User: The target is a putative anti-sigma regulatory factor, a serine/threonine protein kinase from Oleidesulfovibrio.

Target sequence: MKQQPVKFTFCTRAEAQACRALVKGIVQVVSQWIVRQQLLDDLDLLLTEACANAVRHAYPPDSPGCVEIAVKLLPGKAVVCSISDWGEGFRQCPLDLQKPIPLCPPEAESGRGLYIISNLVDKFAILQKDNKNTLRVTINLAGR

Starting minibinder: PNENSLRLRLILEDGDEKKEFFVKFEGGENPELAKQIVKSFVEFFLKLAKKNFNKFKVKLFDDNDKERIEVSLKYKE

Folding the sequences together gives this model.
Amino acid sequence: MKQQPVKFTFCTRAEAQACRALVKGIVQVVSQWIVRQQLLDDLDLLLTEACANAVRHAYPPDSPGCVEIAVKLLPGKAVVCSISDWGEGFRQCPLDLQKPIPLCPPEAESGRGLYIISNLVDKFAILQKDNKNTLRVTINLAGR
Amino acid sequence: PNENSLRLRLILEDGDEKKEFFVKFEGGENPELAKQIVKSFVEFFLKLAKKNFNKFKVKLFDDNDKERIEVSLKYKE
């Protein structure tokens, strides 16, 4: 009997404390299908860094918008996460992550987050559509 | 929306501090899985609220984005 794909979407305000709580909640939910602690730790770190990019760069500090995290779990195959915001911050980052990203300049904090994320995942893409910026990452579960 | 999606809003409050979390589950043909995931998510935030906040609300929404059910819990004060 094959396991069914699982998809869920979460949203909170782009604030550090709310995003951290959301990420911990997501990791706890995902732990029902992913038992390897290293993968859970990698997921925690990547979601934390992706949310931090939105918190620091997507919105004016006095009027933060939302961060959306969509998780699609393909048991035994892959986890695909899409972290989205509706700000303008992602236009400054590299777009092609089929290769390791070079370290971004020190003053580009969002670039350091993308570098960390690119080293944790098997696939990485930045998408922009309808004023929505999305970072999509894939972690293969097979052989890990 | 569709009948296989489950949507809720979690609200954690402590005085003037308020954090809100929105969840949408698209379970396709498996409503029991949707309930399990929502329950796990709510349980996590209930534990967080007991530790760090004095009020926890869960709101459930129907297919027309109208609030159907609200549960409120208070822990301190």

Model: All structures and binding effects here are computed predictions, not measurements.

User: What does the binder mutation F44→A do?

Model: Computed binding goes down, so F44 stays. On the binder's helix, its ring lies against target K24, G25 and Q28, whereas alanine reaches only Q28. Losing that coverage with nothing to compensate probably explains the drop.

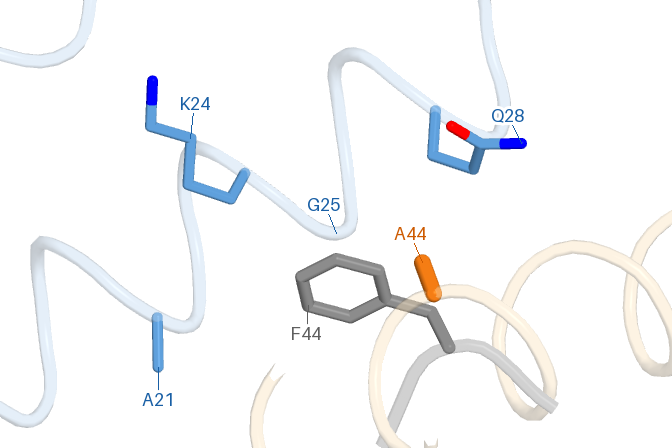
F44→A, with the old side chain gray, the new one orange, and target A21, K24, G25 and Q28 blue. Each close-up shows one of several predicted models, with close polar atoms joined by dashes; only those that persist from model to model count as bonds in the text.

User: And F25→A, on strand 2?

Model: It comes out ahead in the prediction and becomes the running best. Phenylalanine rests on target V6 and F8; alanine only grazes K7 and F8. Binder Q36 now meets target W33, so removing bulk may let the helix settle differently.

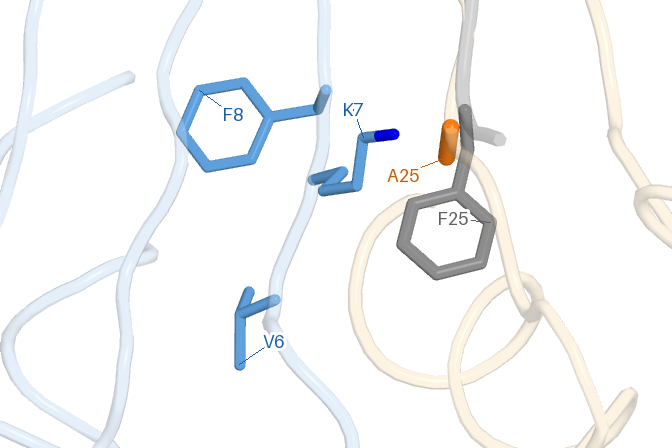
F25→A beside target V6, K7 and F8.

User: What about F41→M with F45→Y?

Model: The pair is predicted to be neutral and is not kept. Methionine trades target G25 for F8, and tyrosine hydrogen-bonds to the backbone of target A21. Contacts lost elsewhere may offset that bond.

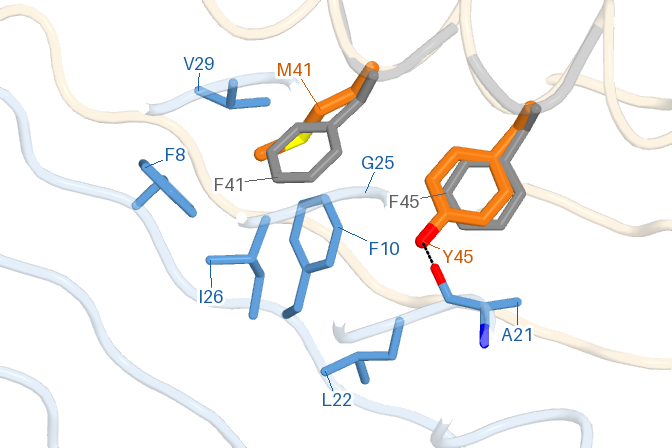
F41→M and F45→Y among target F8, F10, A21, G25 and V29.

User: How do F22→D and F44→A fare together?

Model: They fall far behind the running best in the prediction. Aspartate keeps the backbone bond to target C11 but stops packing there, and alanine again gives up target K24 and G25. Binder E26 also loses its salt bridge to target K7.

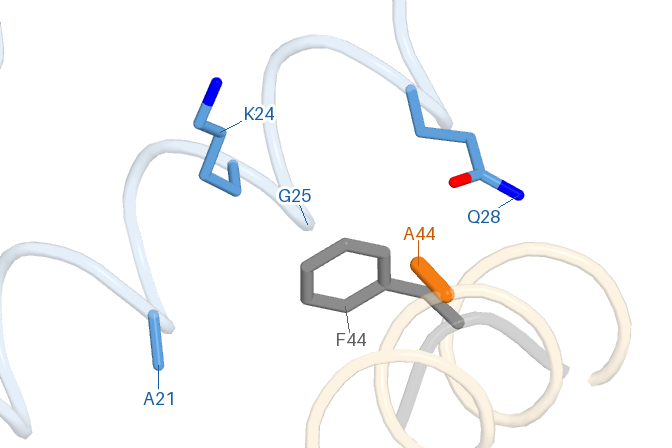
F44→A facing target A21, K24, G25 and Q28.

User: What happens with K24→L, A49→F and S72→L?

Model: Computed binding is about level, so none is adopted. Binder L24 retains the backbone bond to target T9, and L72 has no steady target contact. Binder F49 reaches target A21, but S40 and F41 let go of target V29.

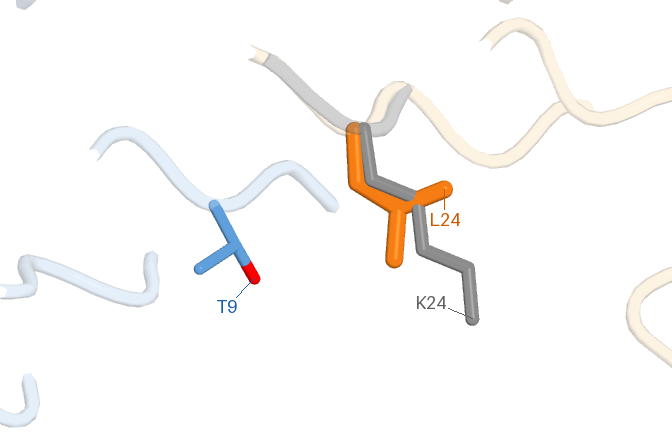
K24→L near target T9, with the old binder laid onto the new pose.

User: And a round of F44→G, F45→V and L48→E?

Model: This design is more likely to bind, by the model, and all three carry forward. Glycine gives up most of the ring's contact, while valine stays on target A21. Glutamate now lies against target R20, A21 and K24, where its negative charge plausibly suits the basic side chains. That may compensate for the missing ring, though no mutation is isolated.

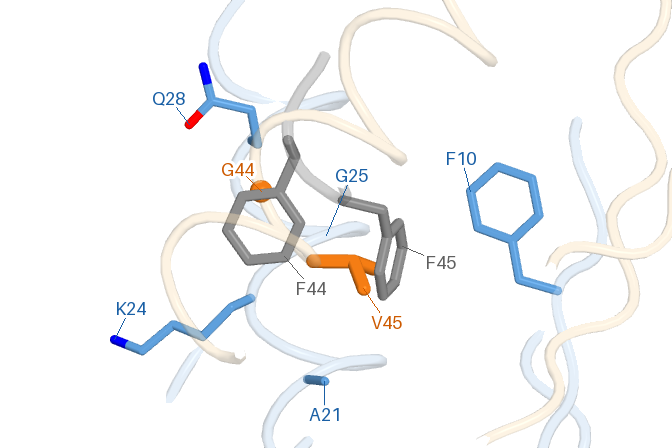
F44→G and F45→V opposite target F10, A21, K24, G25 and Q28.

User: What do E17→L, L33→Q and E48→A do?

Model: They are predicted to be deleterious and are dropped. Alanine keeps target K24 but loses R20 and A21, consistent with that patch preferring a longer side chain. Glutamine still meets target W33, and leucine makes no lasting contact.

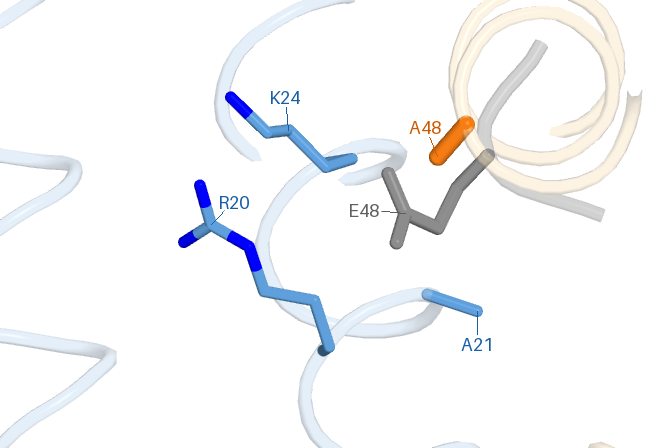
E48→A beside target R20, A21 and K24.

User: How about E29→K alone?

Model: Computed binding hardly moves, and E29 stays. Either side chain merely brushes target Q4, suggesting that charge matters little at this loop position.

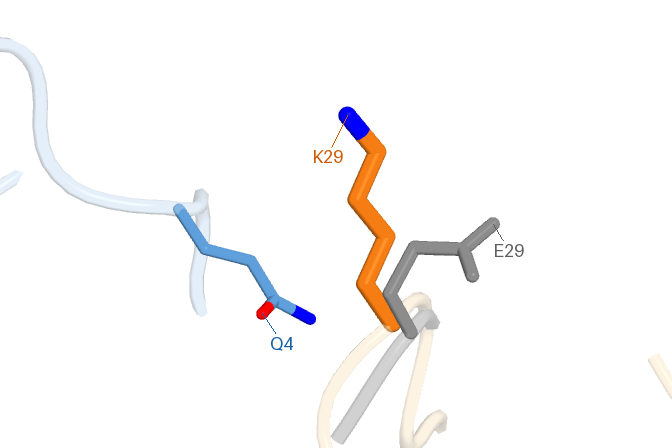
E29→K near target Q4.

User: And K19→F with K24→L?

Model: Computed binding goes up, giving a new running best. Binder position 19 shifts from target A18 to Q17, offering a broad ring in place of a flexible charged chain. Leucine preserves the backbone bond to target T9. Since K24→L also appears in a neutral round, F19 may matter more, but that is unproven.

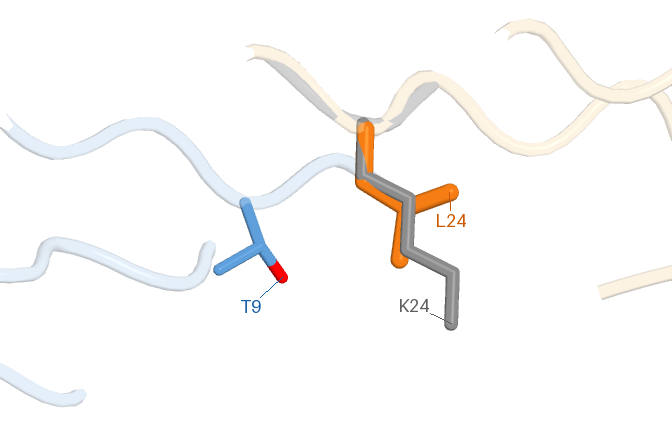
K24→L alongside target T9.

User: What comes of E20→D, F22→Y and L24→F?

Model: The prediction is roughly a tie, so the running best stands. Hydrogen bonds to target T12, C11 and T9 all persist. They involve the backbone, which probably explains the tolerance for these swaps.

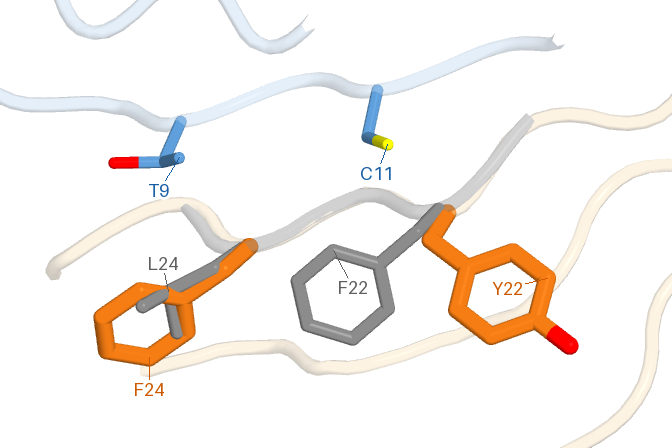
F22→Y and L24→F alongside target T9 and C11.

User: What about E20→Q, F21→Y and F41→Y?

Model: The model rates this design less likely to bind, and it is set aside. Glutamine keeps the bond to target T12, binder Y21 bonds to the backbone of target A18, and Y41 adds target V29. These contacts don't explain the decline, though burying hydroxyls near target L22 could be costly.

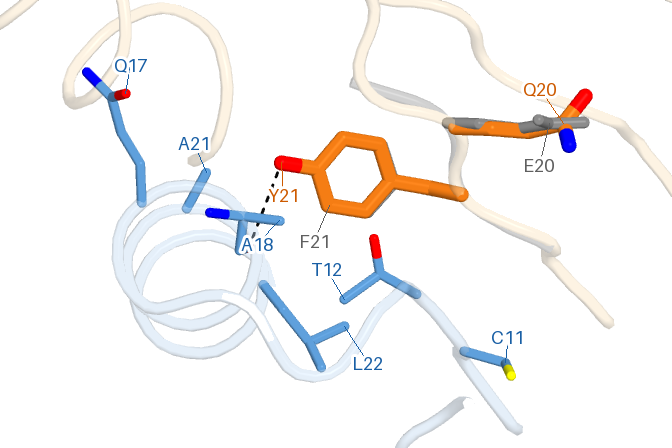
F21→Y and E20→Q near target T12, A18, A21 and L22.

User: How does a round of F22→D, I37→M and E48→Y go?

Model: It is predicted to be beneficial, and all three join the running best. Methionine keeps target V6, F8 and V29 and also reaches W33, as a longer, flexible hydrophobic chain can. Tyrosine covers target R20, A21 and K24 as glutamate does, perhaps packing better along the basic side chains. Aspartate holds the contacts with target C11. The credit cannot be divided.

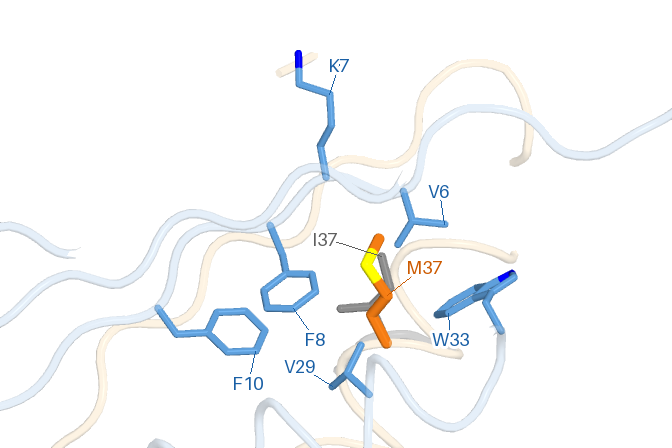
I37→M among target V6, F8, V29 and W33.

User: And E3→L, N30→S and M37→N?

Model: Computed binding drops, so none is kept. Asparagine hydrogen-bonds to target W33 but loses F8 and V29, probably a poor trade in a hydrophobic pocket. Serine gains a backbone bond with target Q4, and leucine finds no steady partner.

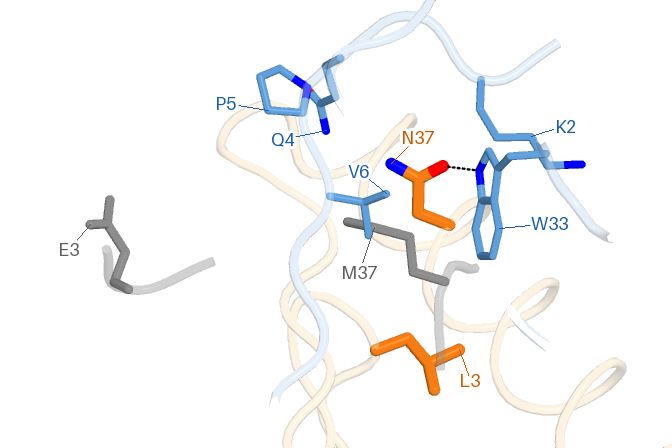
M37→N and E3→L with target Q4, V6 and W33, the old binder laid onto the new pose.

User: What about E3→L, E29→K and N52→E?

Model: They come out behind in the prediction and are discarded. In the running best, binder E29 now has a backbone hydrogen bond with target Q4, which lysine loses. Positions 3 and 52 have no stable target contact either way. With E29→K neutral earlier, the cause is uncertain.

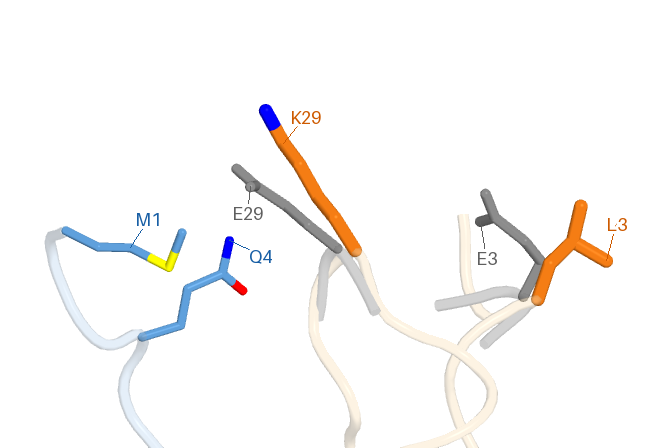
E29→K and E3→L with target M1 and Q4.

User: What do D22→F and L24→A do?

Model: Binding becomes less likely, by the model, and the running best holds. Backbone bonds to target C11 and T9 survive, so the local contacts offer little explanation. Farther off, binder L33 leaves target Q4, and binder Q36 leaves target W33.

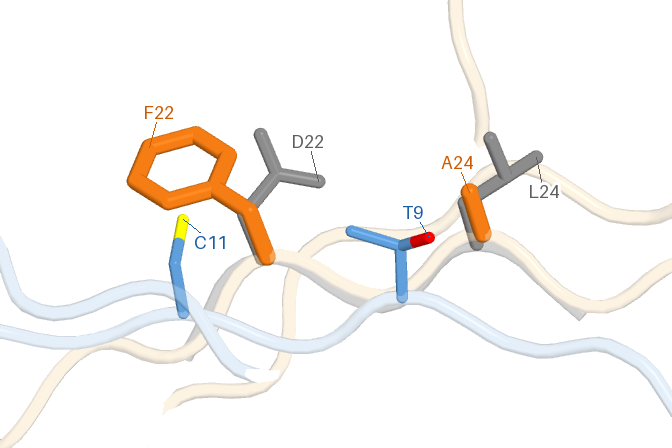
D22→F and L24→A alongside target T9 and C11.

User: And Q36→A with S40→L?

Model: Computed binding goes down sharply, and both are rejected. Alanine loses glutamine's contact with target W33. Leucine touches target Q28, V29 and Q32 just as serine does, but may be too bulky between the helices. Either mutation could be responsible.

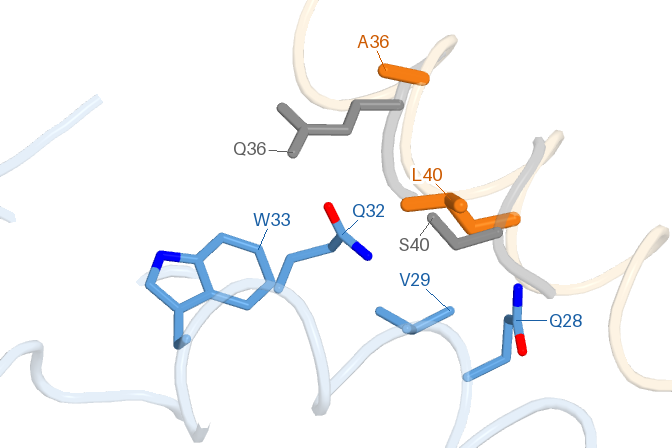
S40→L and Q36→A facing target Q28, V29, Q32 and W33.

User: How about G15→K, M37→N and Y48→E?

Model: The set is predicted to be strongly deleterious and is not adopted. Asparagine bonds to target Q32 but abandons V6, F8 and W33, again pointing to lost hydrophobic packing. Glutamate keeps tyrosine's partners, and lysine makes no steady target contact.

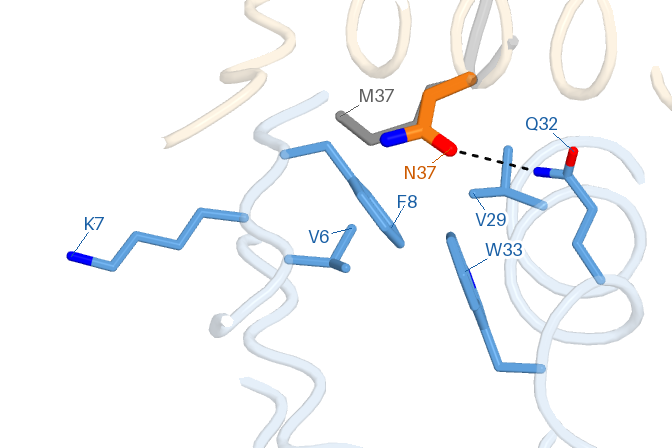
M37→N among target V6, F8, V29, Q32 and W33.

User: Which design is best overall?

Model: The one carrying K19→F, F22→D, K24→L, F25→A, I37→M, F44→G, F45→V and L48→Y. It comes out far ahead of the start in the prediction, with a confidently modelled interface.

Its sequence: PNENSLRLRLILEDGDEKFEFDVLAEGGENPELAKQMVKSFVEGVLKYAKKNFNKFKVKLFDDNDKERIEVSLKYKE

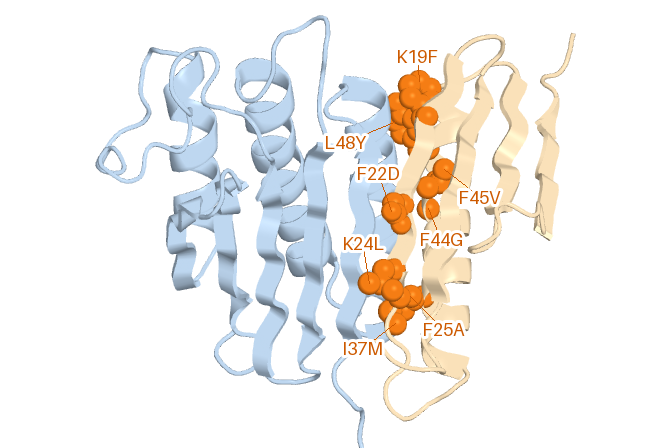
The final complex, target pale blue and binder pale orange, with side chains that differ from the start as orange spheres.

User: What does this target want from a binder?

Model: The predictions favor a strand that pairs with the target's strand, beside a helix that covers its hydrophobic surface. Binder positions 20, 22, 24 and 26 make backbone bonds with target T12, C11, T9 and K7, and several side chains support that pairing. Binder F19, F21, V23 and F41 supply nonpolar packing around target F10, A18 and L22, while alanine beats phenylalanine at binder position 25.

On the binder's helix, the predictions favor a flexible hydrophobic residue at 37, glutamine at 36 with a small serine at 40, and a long or aromatic side chain at 48 against target R20, A21 and K24. They disfavor asparagine at 37, alanine at 48, tyrosines at both 21 and 41, alanine at 36 with leucine at 40, and removing F44 without compensating contact. Most of these preferences come from combined mutations, so each is tentative on its own.